The starting design was a 67-residue minibinder, built from both helix and strands, that had no reliably modelled position on its target, a TonB C-terminal domain-containing protein from Spirosomataceae. Every structure and binding effect described here was computed rather than measured.

Target sequence: MKKILVFSLLLVSTMLYKAFSQGLATLNDPIIAASASNNIRYPIGAIRNSVYGRIYASFDIDSAGYVRNINVIYPIMNKKSMGILGFEHEIKTGLSKTPRLRNRNQGKYILPIAFVYNNIYYNSNDYPTNKLPKEYYSREYQILNEVQITARSDQHRSIRQYSNIPPPSRQIVDY

Starting binder sequence: MIIVEYNDEEFEIEAKDFKDVIKKLAKKYLGKDAKYNFLLFELGDKYELEIKDKDGNVYIFFLREKQ

The predicted pose of the binder on its target:
């Protein structure tokens, strides 16, 4: 009787832990997350302007396991103006370097990318609070766990490169 | 109602949303039918709006909602 009760408690505890861990693990493909984190760079234009924010990328994974059709979602803002900051270029370039996925998870995906800015001149670590409204992505897309891309204010000379102090941190508003 | 700061001046502008504010400010300072780009940022309890015309001139506004 005692042995059966102990086994039942262990089985229940193990199953709950495994289910919880599997749920968390299935929210993000580790190869996509690692590739994005390693290959997407914080744009120089954004660093120089002390700009941070969350940007959403959509893409497909084809039947052969390759990332294709990479797009950055700019719901209401002037795409030309955001191009000066360089986010679209770095996201497309970085995601295009994703190796073939072994599991061949064919489908359509949205990846939230948090550009986190450490402004050492104002002693702040600025994490994005903007979010993309749901109406901007199709119901057929799977939303991945966000990846973080960090930069420090002293990585590149500020937009005021002829002065000692970069501007205060500024978040993208379009979301 | 939006309070606009520009070059040490402060004034109110009636607008439905930020797109409307940007259009009205661009018309007021750049002129009717002017071509421009803009950037809108959140900065503490204010918003910073940068409007750049085709000649590279930059106009910087600070915006806040009237309480």
């Amino acid at each position: 009787m005692k042995k059966i009760l102990v086994f039942s408690l262990l089985l229940v505890s193990t199953m709950l832990y495994k289910a919880f861990s599997q749920g968390l693990a299935t929210l993000n493909d580790p190869i996509i997350a690692a590739s994005a984190s390693n290959n997407i760079r914080y744009p120089i234009g954004a660093i120089r302007n002390s700009v941070y924010g969350r940007i959403y990328a959509s893409f497909d994974i084809d039947s052969a396991g390759y990332v294709r059709n990479i797009n950055v979602i700019y719901p209401i803002m002037n795409k030309k103006s955001m191009g000066i900051l360089g986010f679209e270029h770095e996201i497309k370039t970085g995601l295009s370097k994703t190796p073939r996925l072994r599991n061949r998870n064919q489908g359509k995906y949205i990846l939230p990318i948090a550009f986190v800015y450490n402004n050492i001149y104002y002693n702040s670590n600025d994490y994005p609070t903007n979010k993309l409204p749901k109406e901007y992505y199709s119901r057929e897309y799977q939303i991945l766990n966000e990846v973080q891309i960090t930069a420090r204010s002293d990585q590149h000379r500020s937009i005021r490169q002829y002065s000692n102090i970069p501007p205060p941190s500024r978040q993208i508003v379009d979301y | 109602m939006i309070i606009v700061e520009y070059n040490d001046e402060e004034f109110e502008i009636e607008a439905k949303d930020f797109k409307d504010v940007i259009k009205k400010l661009a018309k007021k300072y750049l002129g009717k039918d002017a071509k421009y780009n803009f950037l809108l940022f959140e900065l503490g309890d204010k918003y910073e709006l940068e409007i750049k015309d085709k000649d590279g001139n930059v106009y910087i506004f600070f915006l806040r909602e009237k309480q």

Each trial made one or two swaps in the best binder so far, called the incumbent, and the variant was judged against it.

The first trial was E50L, replacing a glutamate on the binder's fourth strand that had no assignable target partner. With this swap in the binder, predicted affinity held about level. The variant could not be placed reliably either, so trading this charge for a hydrophobic side chain apparently did little to settle the interface. The starting design remained the incumbent.

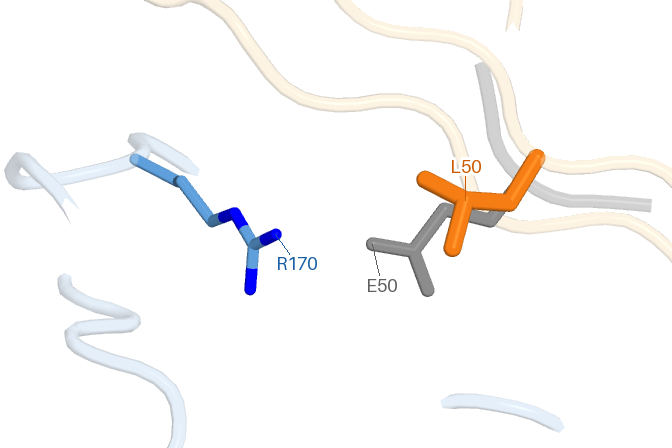
E50L is shown near target Arg170, with the old side chain gray, the new one orange and target residues blue. Each close-up shows one of several predicted models, with close polar atoms joined by dashes; only those that persist from model to model count as bonds in the text.

The second trial, E48Y, put an aromatic ring in place of another fourth-strand glutamate whose partners were unknown. Predicted affinity for the variant went down, and the swap was dropped. Neither design had a dependable docking position, so contacts could not explain the loss.

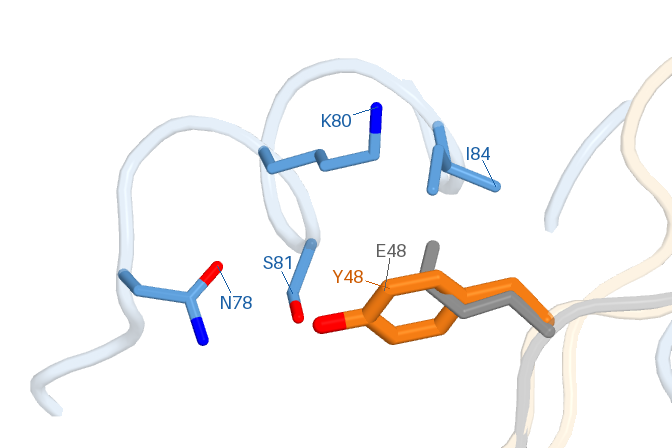
E48Y is shown with target Asn78, Lys80, Ser81 and Ile84, with the old binder laid onto the new pose.

The third trial combined E42D on the third strand with E48I on the fourth, again without known contacts for either glutamate. Under these swaps, the modelled interface became weaker. The binder still lacked a settled position, and the cost could not be assigned to either change alone. Both were discarded.

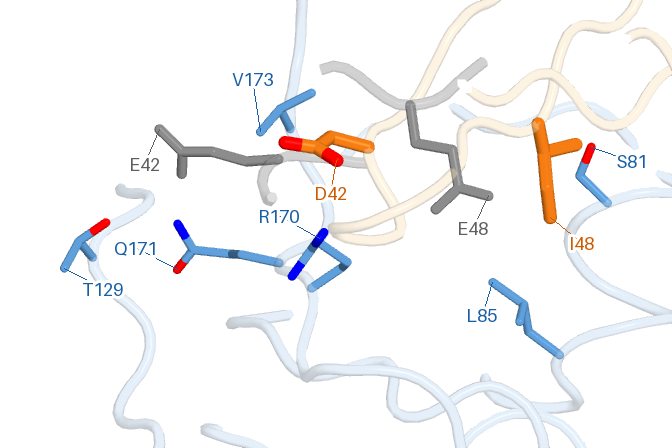
E42D and E48I are shown with target residues including Arg170, Gln171 and Val173.

The fourth trial paired F41L on the third strand with E48N, changing two residues whose contacts were still undefined. The variant's predicted affinity increased, and it became the incumbent. The binder now had a credible position, with its Leu41 against target Val51 and Arg170 and its Asn48 hydrogen-bonded to that same arginine. A compact hydrophobic residue and a neutral amide plausibly suited the arginine's carbon stem and polar tip, though this trial could not divide the credit.

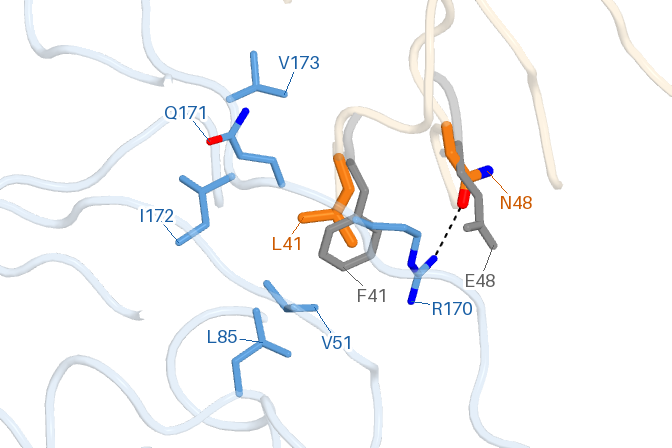
F41L and E48N are shown with target residues including Val51, Arg170 and Gln171.

The fifth trial, L40W, enlarged a third-strand leucine that rested against target Ile76 and Val173. When tryptophan went into the binder here, predicted affinity fell sharply, and the swap was rejected. The variant could no longer be docked with confidence. The bulky double ring probably did not fit where leucine had bridged the two hydrophobic loop residues.

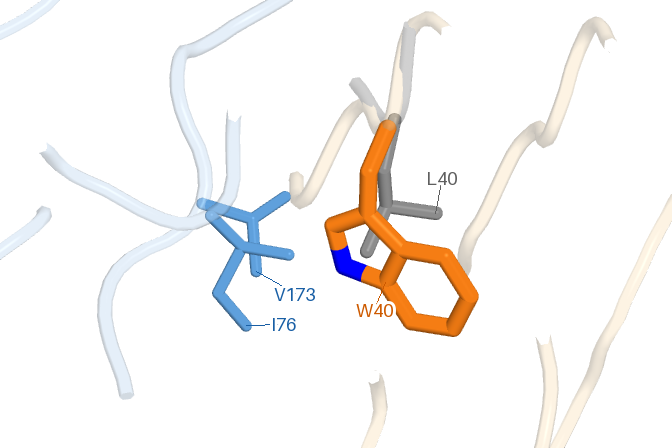
L40W is shown with target Ile76 and Val173, with the variant laid onto the earlier design's pose.

The sixth trial was E42Q. Binder Glu42 lay against target Gln171 and made both a backbone-to-backbone hydrogen bond and a further hydrogen bond with it. Predicted affinity for the variant went up, and the swap was carried forward. Gln42 kept the backbone pairing and the packing, but the further bond disappeared, as did the bond from binder Asn48 to target Arg170. The contacts therefore did not explain the gain, although removing a negative charge may have lowered the cost of shielding this side chain from water.

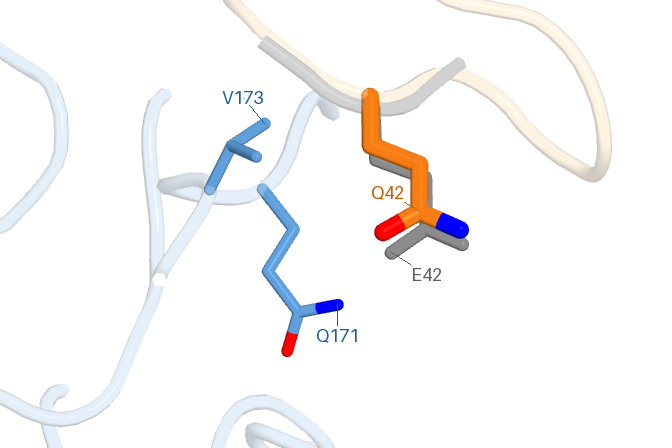
E42Q is shown with target Gln171 and Val173.

The seventh trial, L41F, restored the original phenylalanine where leucine touched target Val51 and Arg170. Under this swap, the predicted interface became much weaker, so Leu41 stayed. The ring kept both partners and also reached target Met77, Leu85 and Gln171. Binder Leu39 gained packing against target Ser81 and Leu85, and binder Asn48 regained its hydrogen bond, but binder Leu43 lost its contact with target Arg170. The ring may have forced a poorer overall fit despite touching more of the target. This reversal also suggested that F41L had contributed to the fourth trial's gain.

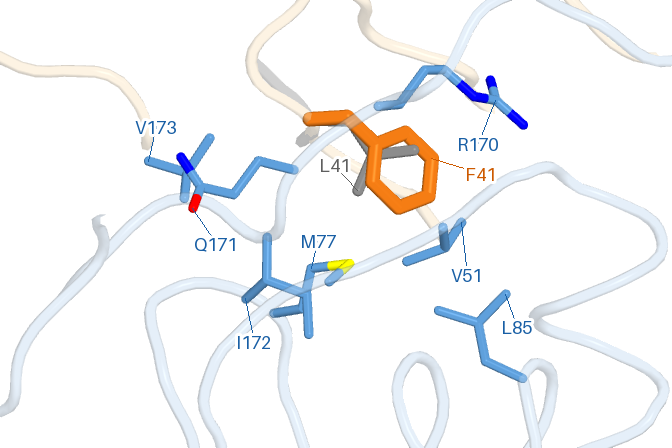
L41F is shown with target residues including Val51, Met77, Leu85 and Arg170.

The eighth trial, L40E, put a carboxylate in place of the leucine lying against target Ile76 and Val173. The variant's predicted affinity decreased greatly, and the incumbent stood. No trustworthy binding position remained. A charged group gives up favorable interactions with water when buried, and these two hydrocarbon side chains likely offered nothing in return.

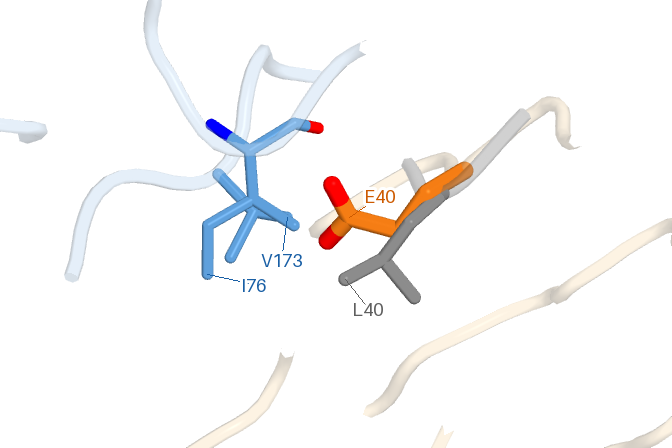
L40E is shown with target Ile76 and Val173, with the variant laid onto the earlier design's pose.

The ninth trial, I22V, shortened a residue in the binder's first helix that only grazed target Ile76. With valine in the binder, predicted affinity fell, and Ile22 was retained. Val22 made no consistent contact with the target. The missing methyl group may have helped close the edge of the hydrophobic patch, or it may have supported the binder's own core.

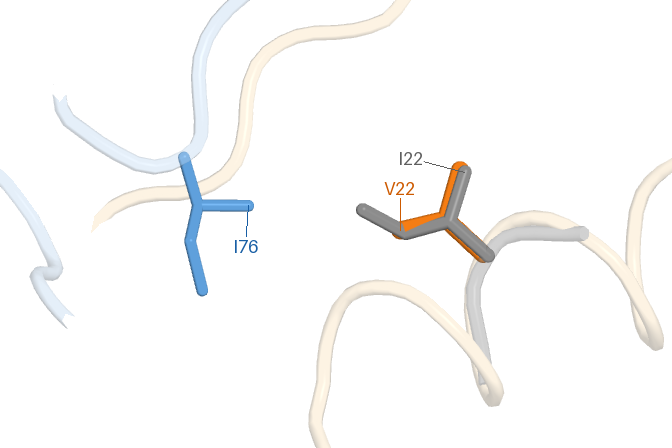
I22V is shown with target Ile76.

The tenth trial was F38L. On the binder's third strand, Phe38 nestled against target Ile76, Met77 and Asn78 and had a backbone hydrogen bond to target Ser81. Predicted affinity for the variant went down steeply, so the swap was dropped. Leu38 kept the Ser81 bond and added a backbone pairing with Asn78, but its packing shrank to Ile76 alone. Elsewhere, binder Leu39 gained contact with target Met77 and Ser81, and binder Asn48 bonded to target Arg170. These additions apparently could not replace the broad aromatic face laid across the target loop.

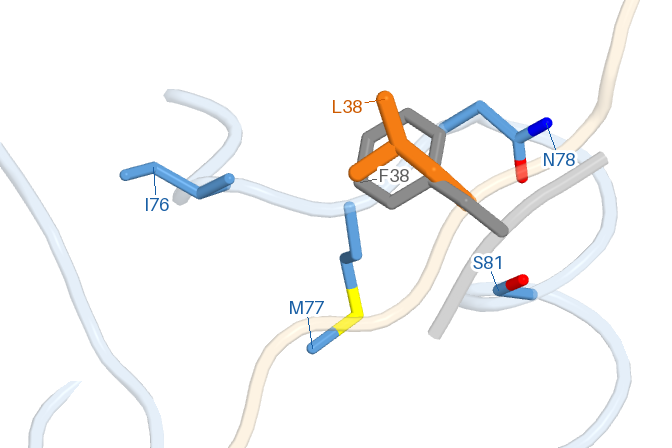
F38L is shown with target Ile76, Met77, Asn78 and Ser81.

The eleventh trial, L41R, introduced a long, positively charged side chain where leucine met target Val51 and Arg170. Under this swap, the modelled interface became far weaker, and the incumbent was kept. The variant's placement was too uncertain to assign contacts. Arginine was probably a poor match for both partners, being too polar for the valine and repelled by the target's own arginine.

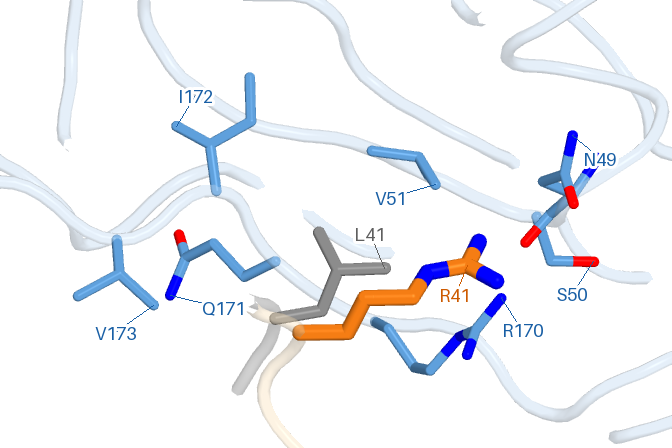
L41R is shown with target residues including Val51 and Arg170, with the variant laid onto the earlier design's pose.

The twelfth trial, L41W, replaced the same leucine beside target Val51 and Arg170 with tryptophan. The variant's predicted affinity decreased, and leucine again stayed. Trp41 kept those contacts and added target Met77 and Ile172. Binder Phe18 reached target Val173, and binder Phe38 exchanged packing against target Asn78 for a backbone hydrogen bond, while binder Asn37 lost its hold on target Asn78 and Lys80. As with phenylalanine, a ring here seemed to disturb contacts along the strand. Size alone was not the explanation, since the larger tryptophan cost less.

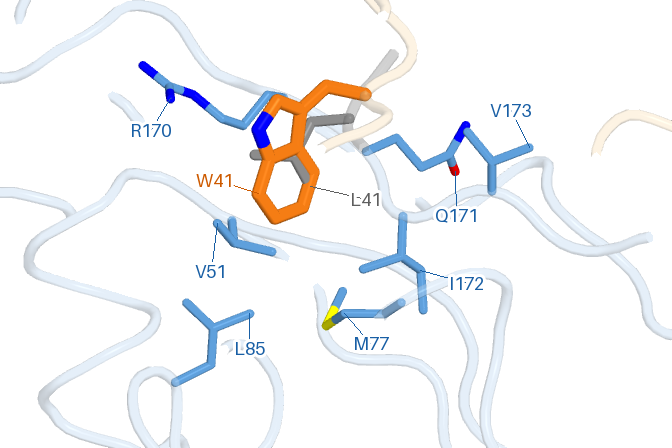
L41W is shown with target residues including Val51, Met77, Arg170 and Ile172.

The thirteenth trial, L43E, changed a third-strand leucine that leaned on target Pro168 and Arg170. When glutamate went into the binder here, predicted affinity fell, and the swap was set aside. Glu43 only brushed target Pro168, Ser169 and Arg170 and formed no salt bridge, although binder Leu39 gained packing against target Met77 and Ser81. Covering the proline ring and the arginine's stem was apparently worth more than placing an opposite charge nearby.

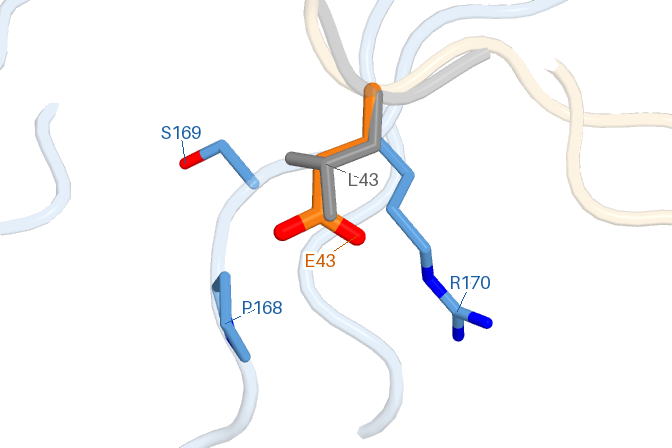
L43E is shown with target Pro168, Ser169 and Arg170.

The fourteenth trial, L39M, replaced a third-strand leucine in light contact with target Ser81 and Leu85. Predicted affinity for the variant went up substantially, and it became the incumbent. Met39 settled against target Met77 and Leu85. Its neighbors gained backbone hydrogen bonds too, pairing binder Phe38 with target Asn78 and binder Leu40 with target Ile76. The longer, unbranched methionine probably reached the hydrophobic surface while letting the strand line up with the target loop, so that one side chain improved the fit of a whole stretch of backbone.

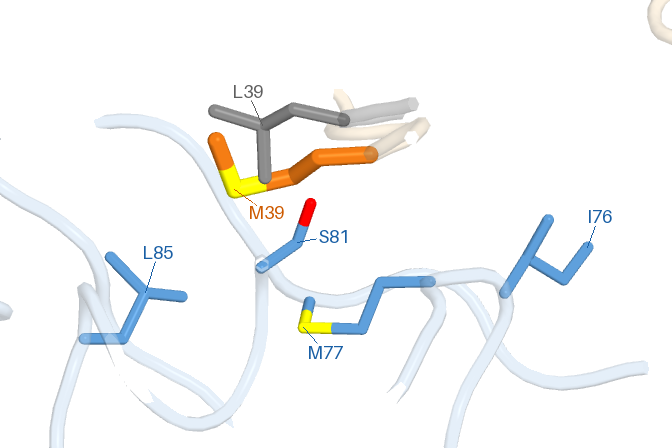
L39M is shown with target Ile76, Met77, Ser81 and Leu85.

The fifteenth trial combined N48D and E50W. In this incumbent, binder Asn48 touched and hydrogen-bonded to target Arg170, while binder Glu50 formed a salt bridge with it. Under the two swaps, the predicted interface became weaker, and neither was kept. Asp48 took over the salt bridge, whereas Trp50 merely skimmed target Ser81 and Ile84. Binder Met39 gained contact with target Ser81, and binder Leu41 lost contact with target Gln171. The earlier amide and carboxylate may have held the arginine better together, but neither swap was tested alone.

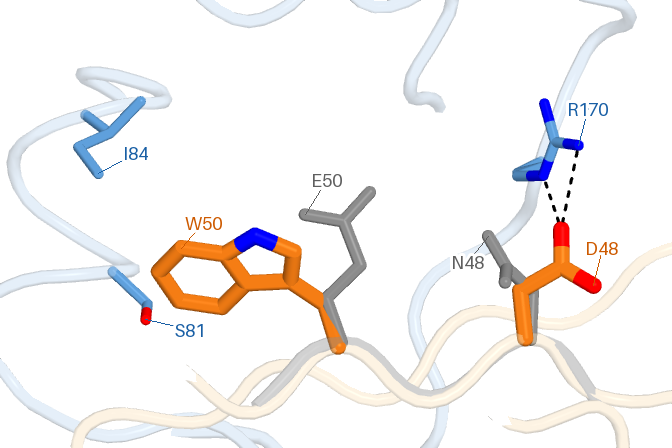
N48D and E50W are shown with target Ser81, Ile84 and Arg170.

The sixteenth trial, Y36S, put serine in place of a binder loop tyrosine that made glancing contact with target Asn78. The variant's predicted affinity decreased, and Tyr36 stayed. Ser36 gained a backbone hydrogen bond to Asn78, so the contacts did not account for the loss. The tyrosine may have helped shape the loop leading into the third strand.

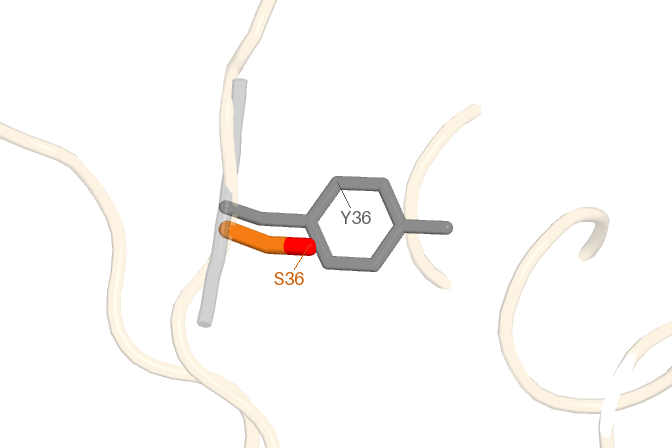
Y36S is shown with no target residue close enough to be drawn.

The best design overall came from the fourteenth trial and carried L39M, F41L, E42Q and E48N. It was predicted to bind far better than the starting design, and its interface was modelled with confidence.

Final binder sequence: MIIVEYNDEEFEIEAKDFKDVIKKLAKKYLGKDAKYNFMLLQLGDKYNLEIKDKDGNVYIFFLREKQ

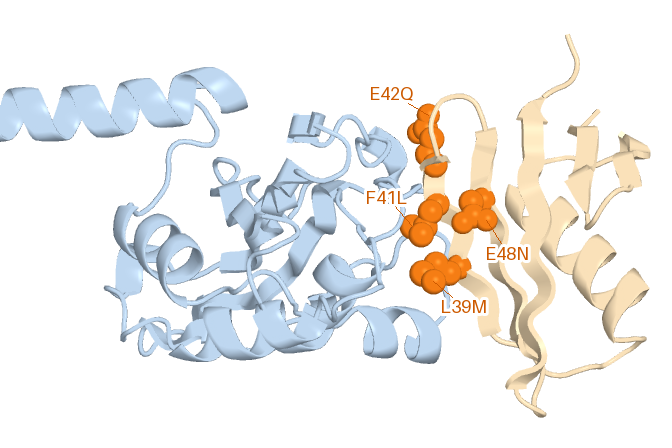
The whole final complex is shown with the target pale blue, the binder pale orange and the side chains that differ from the start as orange spheres.

For this target, the predictions favored a binder whose third strand spanned two target loops, with the backbones of binder residues 38, 40 and 42 paired to target Asn78, Ile76 and Gln171, respectively. Along that strand they preferred an aromatic phenylalanine at 38, a flexible methionine at 39, medium-sized hydrophobic leucines at 40, 41 and 43, and a neutral glutamine at 42. Polar contacts flanked this core, with binder Asn37 bonded to target Asn78 and binder Asn48 and Glu50 sharing target Arg170. Binder Lys19 and Tyr47 also rested on target Tyr175 and Val173, respectively, though neither was varied.

The predictions argued against charge at binder positions 40, 41 and 43, against aromatic rings at 40 and 41, and against trimming binder Ile22, Tyr36 or Phe38. Extra contacts alone were a poor guide to predicted affinity. The favored side chains covered the target's hydrophobic patches while leaving the strand able to pair with the target's backbone.